Target: DUF2653 family protein, from the Bacillus subtilis group.

Target sequence: MRLLLNEQEVINGICVGTAKRYIEEPENVDVDSVTYSRSEGFTAKASCNGTFGLMELVTQREIEEGIKQFLHDYHCFRPDLIELELKFHKKDGVFAEVSVNE

Starting antibody Fv, numbered sequentially along each chain: VH: EVQLVESGGALVQPGRSLRLSCAASGFDLDDYNEHWVRQAPGKGLEWVSGIDETRGKKGYADSVKGRFTISRDNAKNSLYLQVNSLRAEDTALYYCVKFFVLLSPEYGEPIYLVYWGQGTLVTVSS VL: DIVMTQFPLSLPVTPGEPASISCRSSQSLQPNDLYSLLDWYLQKPGQSPQLLIYLASNRASGVPDRFSGSGSGTDFTLKISRVEAEDVGVYYCMQPRYGWTFGQGTRLEIK

The two are predicted to dock like this:
Amino acid sequence: MRLLLNEQEVINGICVGTAKRYIEEPENVDVDSVTYSRSEGFTAKASCNGTFGLMELVTQREIEEGIKQFLHDYHCFRPDLIELELKFHKKDGVFAEVSVNE
Amino acid sequence: EVQLVESGGALVQPGRSLRLSCAASGFDLDDYNEHWVRQAPGKGLEWVSGIDETRGKKGYADSVKGRFTISRDNAKNSLYLQVNSLRAEDTALYYCVKFFVLLSPEYGEPIYLVYWGQGTLVTVSS
Amino acid sequence: DIVMTQFPLSLPVTPGEPASISCRSSQSLQPNDLYSLLDWYLQKPGQSPQLLIYLASNRASGVPDRFSGSGSGTDFTLKISRVEAEDVGVYYCMQPRYGWTFGQGTRLEIK
Repeated sequence: MRLLLNEQEVINGICVGTAKRYIEEPENVDVDSVTYSRSEGFTAKASCNGTFGLMELVTQREIEEGIKQFLHDYHCFRPDLIELELKFHKKDGVFAEVSVNE
Repeated sequence: EVQLVESGGALVQPGRSLRLSCAASGFDLDDYNEHWVRQAPGKGLEWVSGIDETRGKKGYADSVKGRFTISRDNAKNSLYLQVNSLRAEDTALYYCVKFFVLLSPEYGEPIYLVYWGQGTLVTVSS
Repeated sequence: DIVMTQFPLSLPVTPGEPASISCRSSQSLQPNDLYSLLDWYLQKPGQSPQLLIYLASNRASGVPDRFSGSGSGTDFTLKISRVEAEDVGVYYCMQPRYGWTFGQGTRLEIK
């Protein structure tokens, strides 16, 4: 099975992963943006509601784990069967190509 | 060089209002959260209010909720605290604080920046 | 609301001797395995507070290595290995996670 996740769905994955790391609910996580650099790959900044000035740098590995957790929690996919590739387009933002191996 | 300058503190009667200001300069990041912290004479530090302008969030201590309003003017690079219905217990030195923290669990060391102004004195007396 | 409790509130110390200040929070300040969201501030007489220790154990820039912080979860300690005259002031613990909360302060004095 192949899926394409748009920027908001990538952000939802970041929210799920960050919430799990900080023992929070996903709806309490704000994501500023997802950026790309040659040296760090894809990264994001995330913060929890009610924390003033406290942000986490979310690494590409953490973004990918969050997407897998999101797909598991909301779409019942097994994370160990998921392969994904993050991509970026200037006008469309970040997206993920997802393959579910059976 | 970074600088925070508070102003607007005065001697006022109970029930009056003031507007405290904090002008910021020299900061190269624009993602700081901003706070007001007060200290009554001879007493400890008390958080009053915070604003996360980027995410549109404000917070207030219970002791000031409904009477104080925090706001920001990005064009003037200034933080404000409107202090209404002043009481004797609001007498304090009011500090402006800029705060930025970026945690990095997997890479590098966290970024942890905090800057305090020198304070502006509010005295509420009959 | 989080309550931050410091002990002792008054700490007279002979110069050259160690000092220890405790801070306890009513809730865990450790959201993950790496960080405890607990800062220590020093307010010297007549000055604004200055950051001394961040994230429980990291010294801020320019802070001498005689200052150290430790603890996790709900219990934290600030230690000064050898107190000097310039260390006089009030020490505050602070949590920044759920709004800001300061401890009551510990006044360190030379006796």

All structures and binding outcomes here were computed, not measured.

## Round 1

The predicted effect of heavy-chain L102→I/light-chain N32→G on binding, judged against the starting design as reference, was a large reduction. L102, in CDR-H3, had packed against target M55, E56 and L57, while N32 only grazed target R21 and Y22. The variant could not be placed reliably, so contacts offered no explanation.

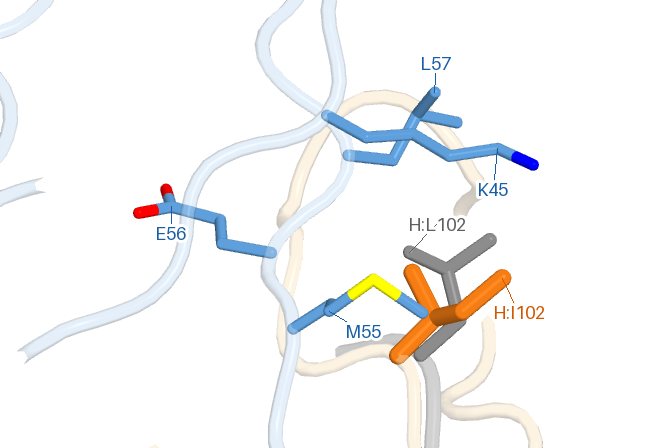
Heavy-chain L102→I overlaid on the reference pose, with the old side chain gray, the new one orange and target K45, M55, E56 and L57 blue. Each close-up shows one of several predicted models, with close polar atoms joined by dashes; the description keeps to bonds found in a majority of the models.

## Round 2

The predicted outcome of heavy-chain F99→R/L102→R for target engagement was a large loss. F99 had rested on target F52, G53 and L54, and L102 on M55 through L57. No dependable pose emerged. Two charges may have been hard to accommodate in this largely nonpolar contact.

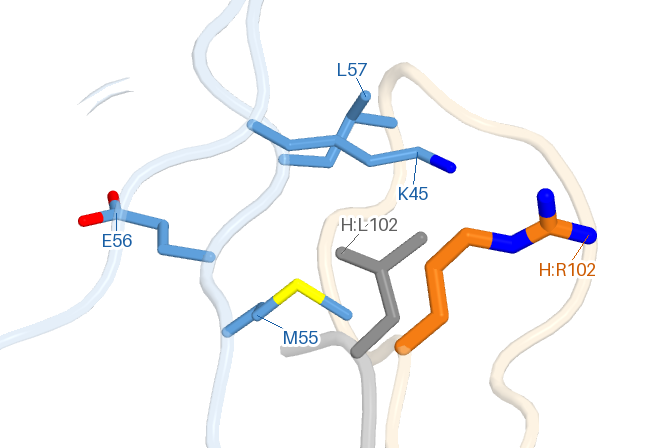
Heavy-chain L102→R overlaid on the reference pose, beside target K45, M55, E56 and L57.

## Round 3

Modeling suggested that, upon heavy-chain N33→S/K57→R, the binder gained affinity. In CDR-H1, N33 had only packed on target F52 and G53, whereas serine hydrogen-bonded to both backbones. In CDR-H2, arginine kept lysine's salt bridge to target D30 and hydrogen bond to N49. Heavy-chain D52 also gained a bond to the target G53 backbone. A closer polar fit around this loop may have helped, and both changes entered the reference.

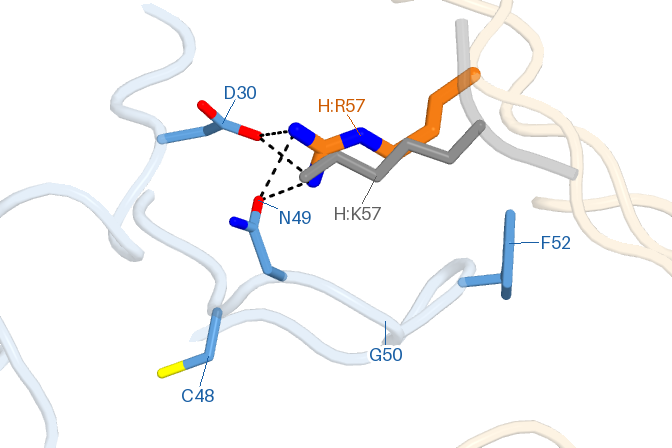
Heavy-chain K57→R with target D30, C48, N49, G50 and F52.

## Round 4

Heavy-chain L103→V/light-chain G99→D: likely a poorer binder than the reference. Valine kept the backbone hydrogen bonds to target M55 and L57 but lost leucine's packing on Y22 and L54, probably for lack of reach. Aspartate forfeited glycine's backbone bond to target G50, and heavy-chain S33 lost its bonds to the target loop.

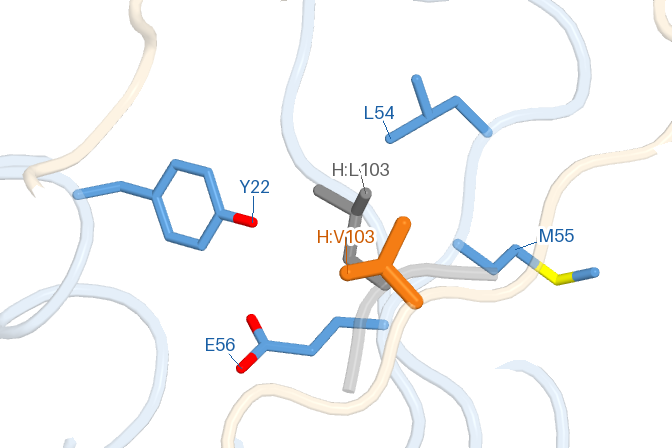
Heavy-chain L103→V with target Y22, L54, M55 and E56.

## Round 5

Against the reference, heavy-chain L102→Y/light-chain R97→K sharply reduced predicted binding. Tyrosine hydrogen-bonded to target K45 and still touched M55, but left E56 and L57. Lysine kept the bond to the target Y22 backbone without arginine's salt bridge to E24. The new bond apparently could not offset these losses.

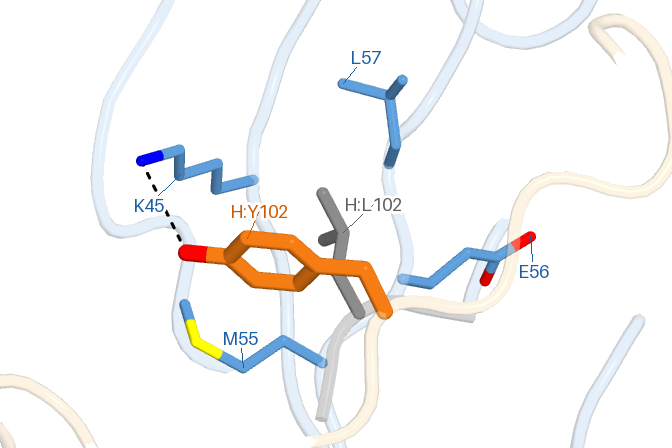
Heavy-chain L102→Y with target K45, M55, E56 and L57.

## Round 6

The computed outcome of heavy-chain R55→E/V101→Y was a large loss of engagement. R55 had only brushed the target, but glutamate put a negative charge near target D30, a plausible repulsion. Tyrosine preserved valine's backbone bonds to target G53 and M55 and its packing on L54. Nearby, heavy-chain D52 lost its hold on target F52 and G53.

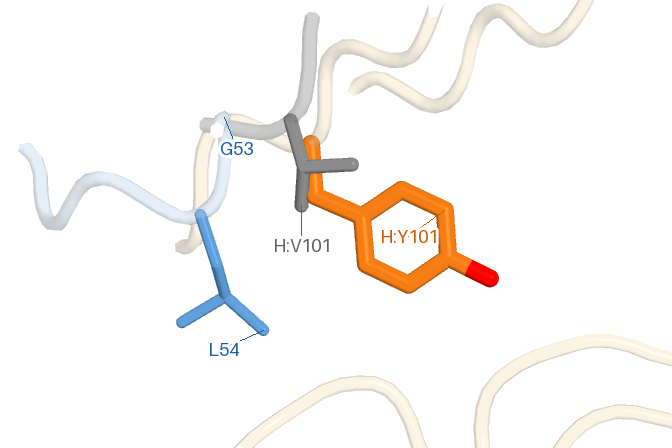
Heavy-chain V101→Y with target G53 and L54.

## Round 7

Upon heavy-chain H35→T/F100→N, the modeled binder lost affinity. H35 had packed on target F52 and F100 on M55, and neither smaller replacement held a lasting contact. Heavy-chain S33 also let go of the target loop. Both nonpolar target side chains seemed to favor a larger partner.

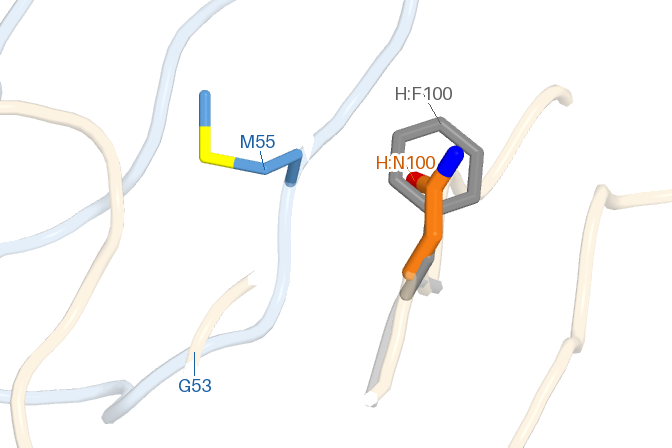
Heavy-chain F100→N with target G53 and M55.

## Round 8

Heavy-chain H35→L/I51→G: likely a far poorer binder than the reference. H35 had lain against target F52, which I51 scarcely reached. The variant's position was too uncertain to read contacts from, though a glycine in place of isoleucine might have loosened the base of CDR-H2.

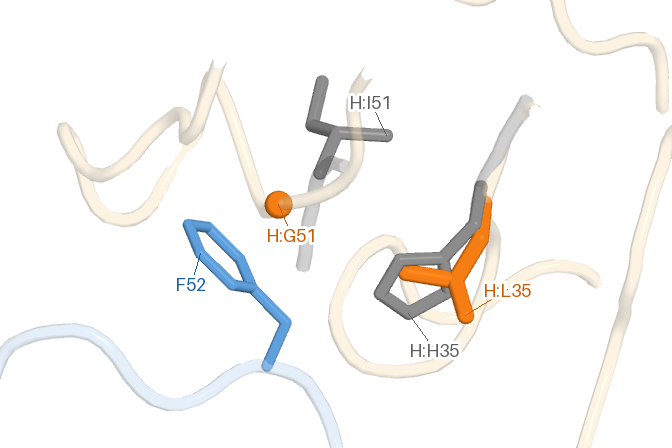
Heavy-chain H35→L/I51→G overlaid on the reference pose, beside target F52.

## Round 9

The effect of heavy-chain L102→Y/E106→Y on predicted binding was a large reduction. E106 had hydrogen-bonded to target T59 and formed a salt bridge with R61, despite lying near E62. No reliable pose was found. Tyrosine could not supply that charge, and it had already accompanied a loss at heavy-chain position 102.

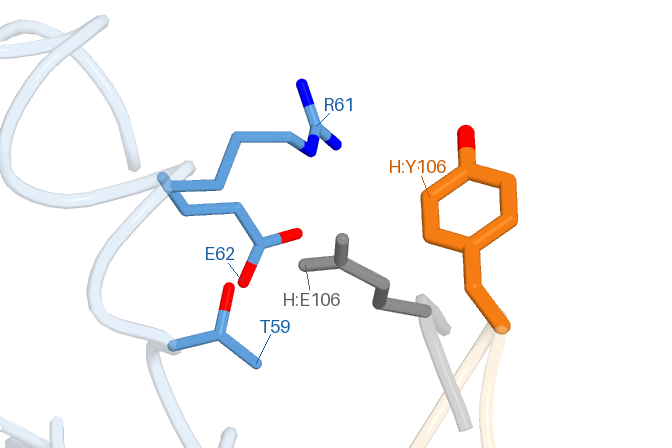
Heavy-chain E106→Y overlaid on the reference pose, beside target T59, R61 and E62.

## Round 10

For heavy-chain S33→P/R57→K, the predicted outcome was essentially no change, and the reference stayed. Proline packed on target F52 and G53 without serine's hydrogen bonds, while lysine kept the D30 salt bridge but lost the bond to N49. A new bond from heavy-chain H35 to the target F52 backbone may have compensated.

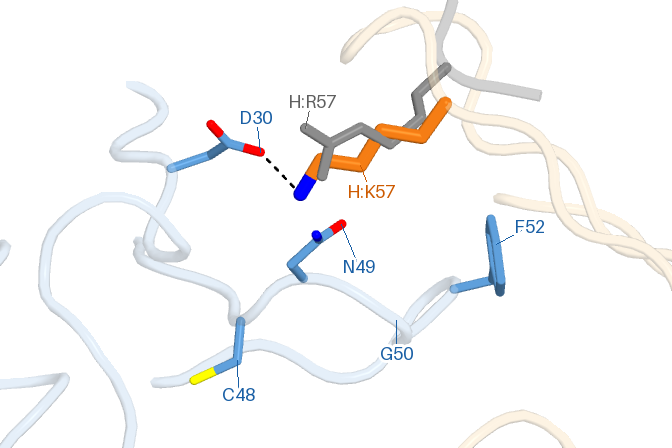
Heavy-chain R57→K with target D30, C48, N49, G50 and F52.

## Round 11

Modeling suggested that heavy-chain R55→Q/R57→P cost the binder affinity. Glutamine, like R55, made only glancing contact. Proline gave up the salt bridge to target D30 and the bond to N49. Since lysine had been tolerated there, a positive charge facing this acidic patch probably mattered.

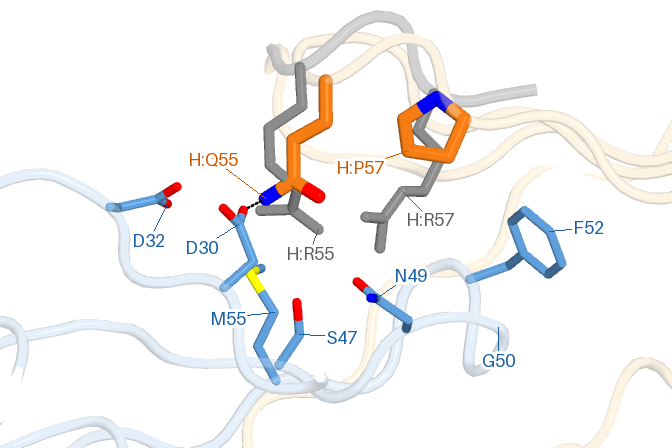
Heavy-chain R55→Q/R57→P with target D30, D32, S47, N49, F52 and M55.

## Round 12

Heavy-chain G59→R/Y107→F: likely a weaker binder than the reference. Arginine packed on target F52, which glycine had hardly met, and phenylalanine added target E40 and T43 to tyrosine's contacts with L57 and T59. However, heavy-chain D52 lost its bond to target G53, and heavy-chain F100 left target M55. The added packing may have displaced more useful contacts.

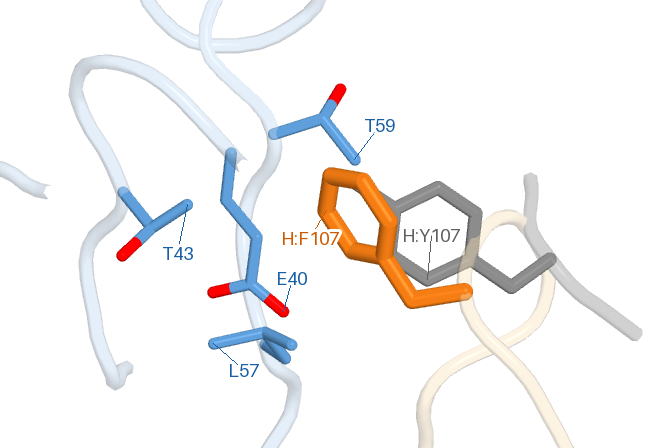
Heavy-chain Y107→F with target E40, T43, L57 and T59.

## Round 13

The predicted effect of heavy-chain V101→L/Y107→W was neutral, so neither change was kept. Leucine reproduced valine's backbone bonds to target G53 and M55 and its packing on L54. Tryptophan stayed on target T59 but left L57. Both positions appeared to allow some variation in size.

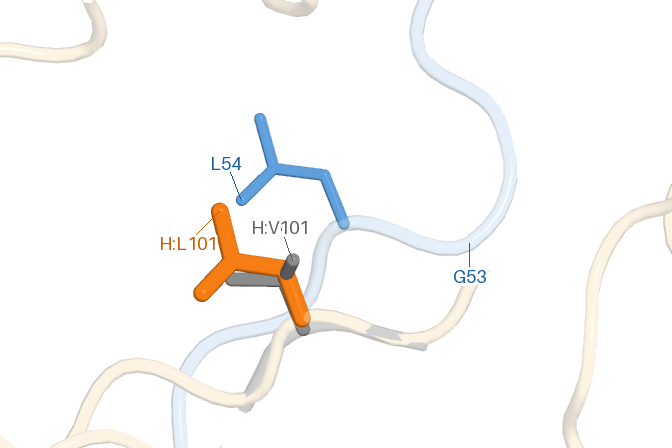
Heavy-chain V101→L with target G53 and L54.

## Round 14

The outcome of heavy-chain F99→R/light-chain R97→G was a large predicted loss. F99 had packed on target G53, while R97 had bonded to the target Y22 backbone and paired with E24. As with the earlier F99→R variant, no trustworthy pose resulted, and the two changes could not be judged separately.

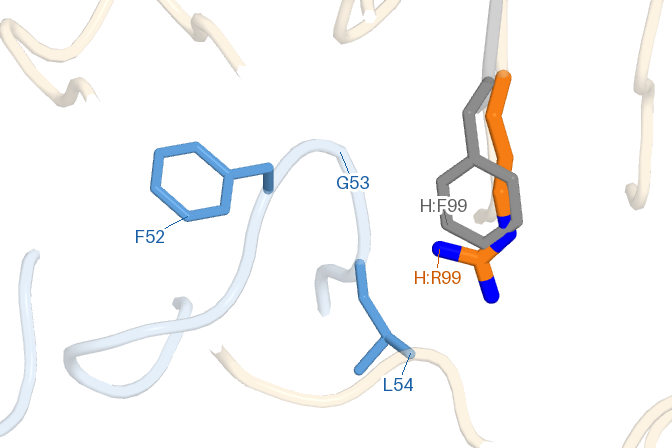
Heavy-chain F99→R overlaid on the reference pose, beside target F52, G53 and L54.

## Round 15

In the model, heavy-chain S33→N/V101→S lowered affinity. Asparagine bonded to the target G53 backbone but no longer to that of F52. S101 kept valine's backbone bonds and added a bond to target G53, yet lost the packing on L54. That extra polar contact was probably a poor substitute for nonpolar cover.

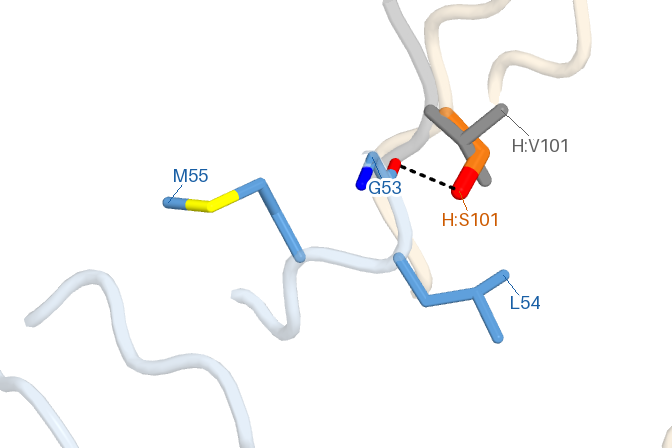
Heavy-chain V101→S with target G53, L54 and M55.

## Round 16

Heavy-chain G59→F/F100→V: likely a much poorer binder than the reference. G59 had sat at the fringe of target F52, and F100 against M55. The variant found no convincing placement. Crowding near the first site or lost packing at the second remained only guesses.

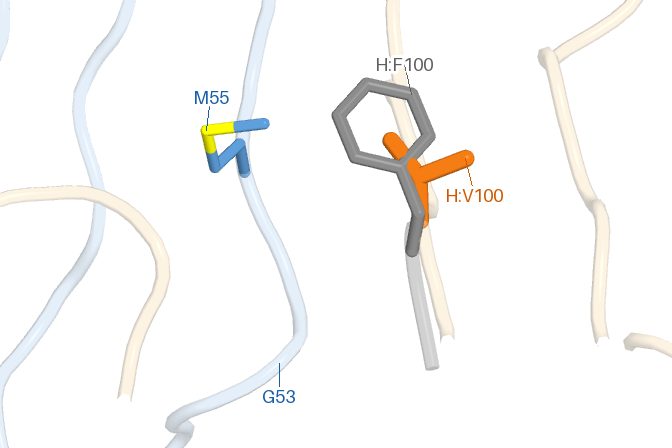
Heavy-chain F100→V overlaid on the reference pose, beside target G53 and M55.

## Round 17

The effect of heavy-chain T54→I/P105→F on predicted binding was an improvement. T54 had only skimmed target D32, and isoleucine made no persistent contact. P105 had packed on target E56 alone, whereas phenylalanine also reached R21 and Y22 on a helix. Heavy-chain E106 gained packing on target E62. The ring's wider reach was the likelier cause, though it was not tested alone. Both changes were kept.

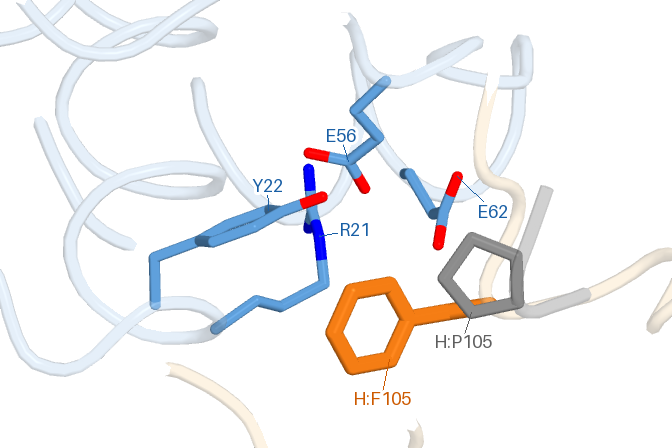
Heavy-chain P105→F with target R21, Y22, E56 and E62.

## What the predictions favor

The best design carried heavy-chain N33→S/T54→I/K57→R/P105→F. It was predicted to bind far better than the start, with moderate confidence in its interface.

Final sequence: VH: EVQLVESGGALVQPGRSLRLSCAASGFDLDDYSEHWVRQAPGKGLEWVSGIDEIRGRKGYADSVKGRFTISRDNAKNSLYLQVNSLRAEDTALYYCVKFFVLLSFEYGEPIYLVYWGQGTLVTVSS VL: DIVMTQFPLSLPVTPGEPASISCRSSQSLQPNDLYSLLDWYLQKPGQSPQLLIYLASNRASGVPDRFSGSGSGTDFTLKISRVEAEDVGVYYCMQPRYGWTFGQGTRLEIK

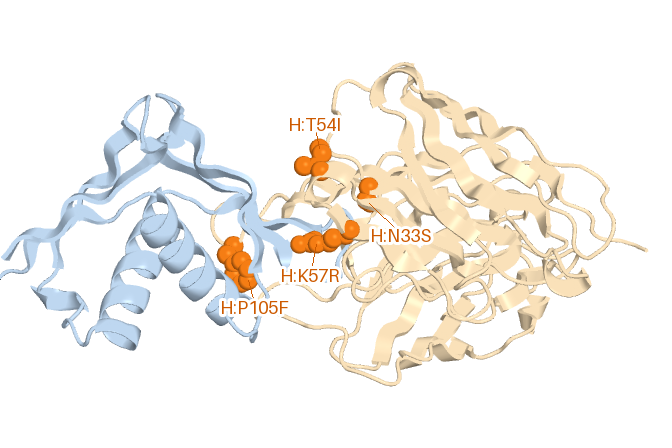
The final complex, with the target pale blue, the binder pale orange and side chains that differ from the start as orange spheres.

Because changes came in pairs, preferences at single positions are inferences. The predictions favor a CDR-H3 whose backbone pairs with target G53, M55 and L57 through heavy-chain positions 101 and 103. Nonpolar side chains suit this stretch of the heavy chain: phenylalanine at 99 and 100, valine or leucine at 101, and leucine at 102 and 103. An aromatic ring at heavy-chain 105 can extend the contact to target R21 and Y22.

Around target F52, the predictions favor heavy-chain H35, a compact residue such as serine at heavy-chain 33, and glycine at heavy-chain 59. At the edges they favor complementary charges: heavy-chain R55 and arginine or lysine at 57 facing target D32 and D30, heavy-chain E106 facing target R61, and light-chain R97 facing target E24.

They disfavor removing those charges, placing an acid near target D30, putting arginine into the nonpolar contact and shrinking heavy-chain F100. Every variant that replaced heavy-chain L102, even with isoleucine, was predicted to bind far more weakly.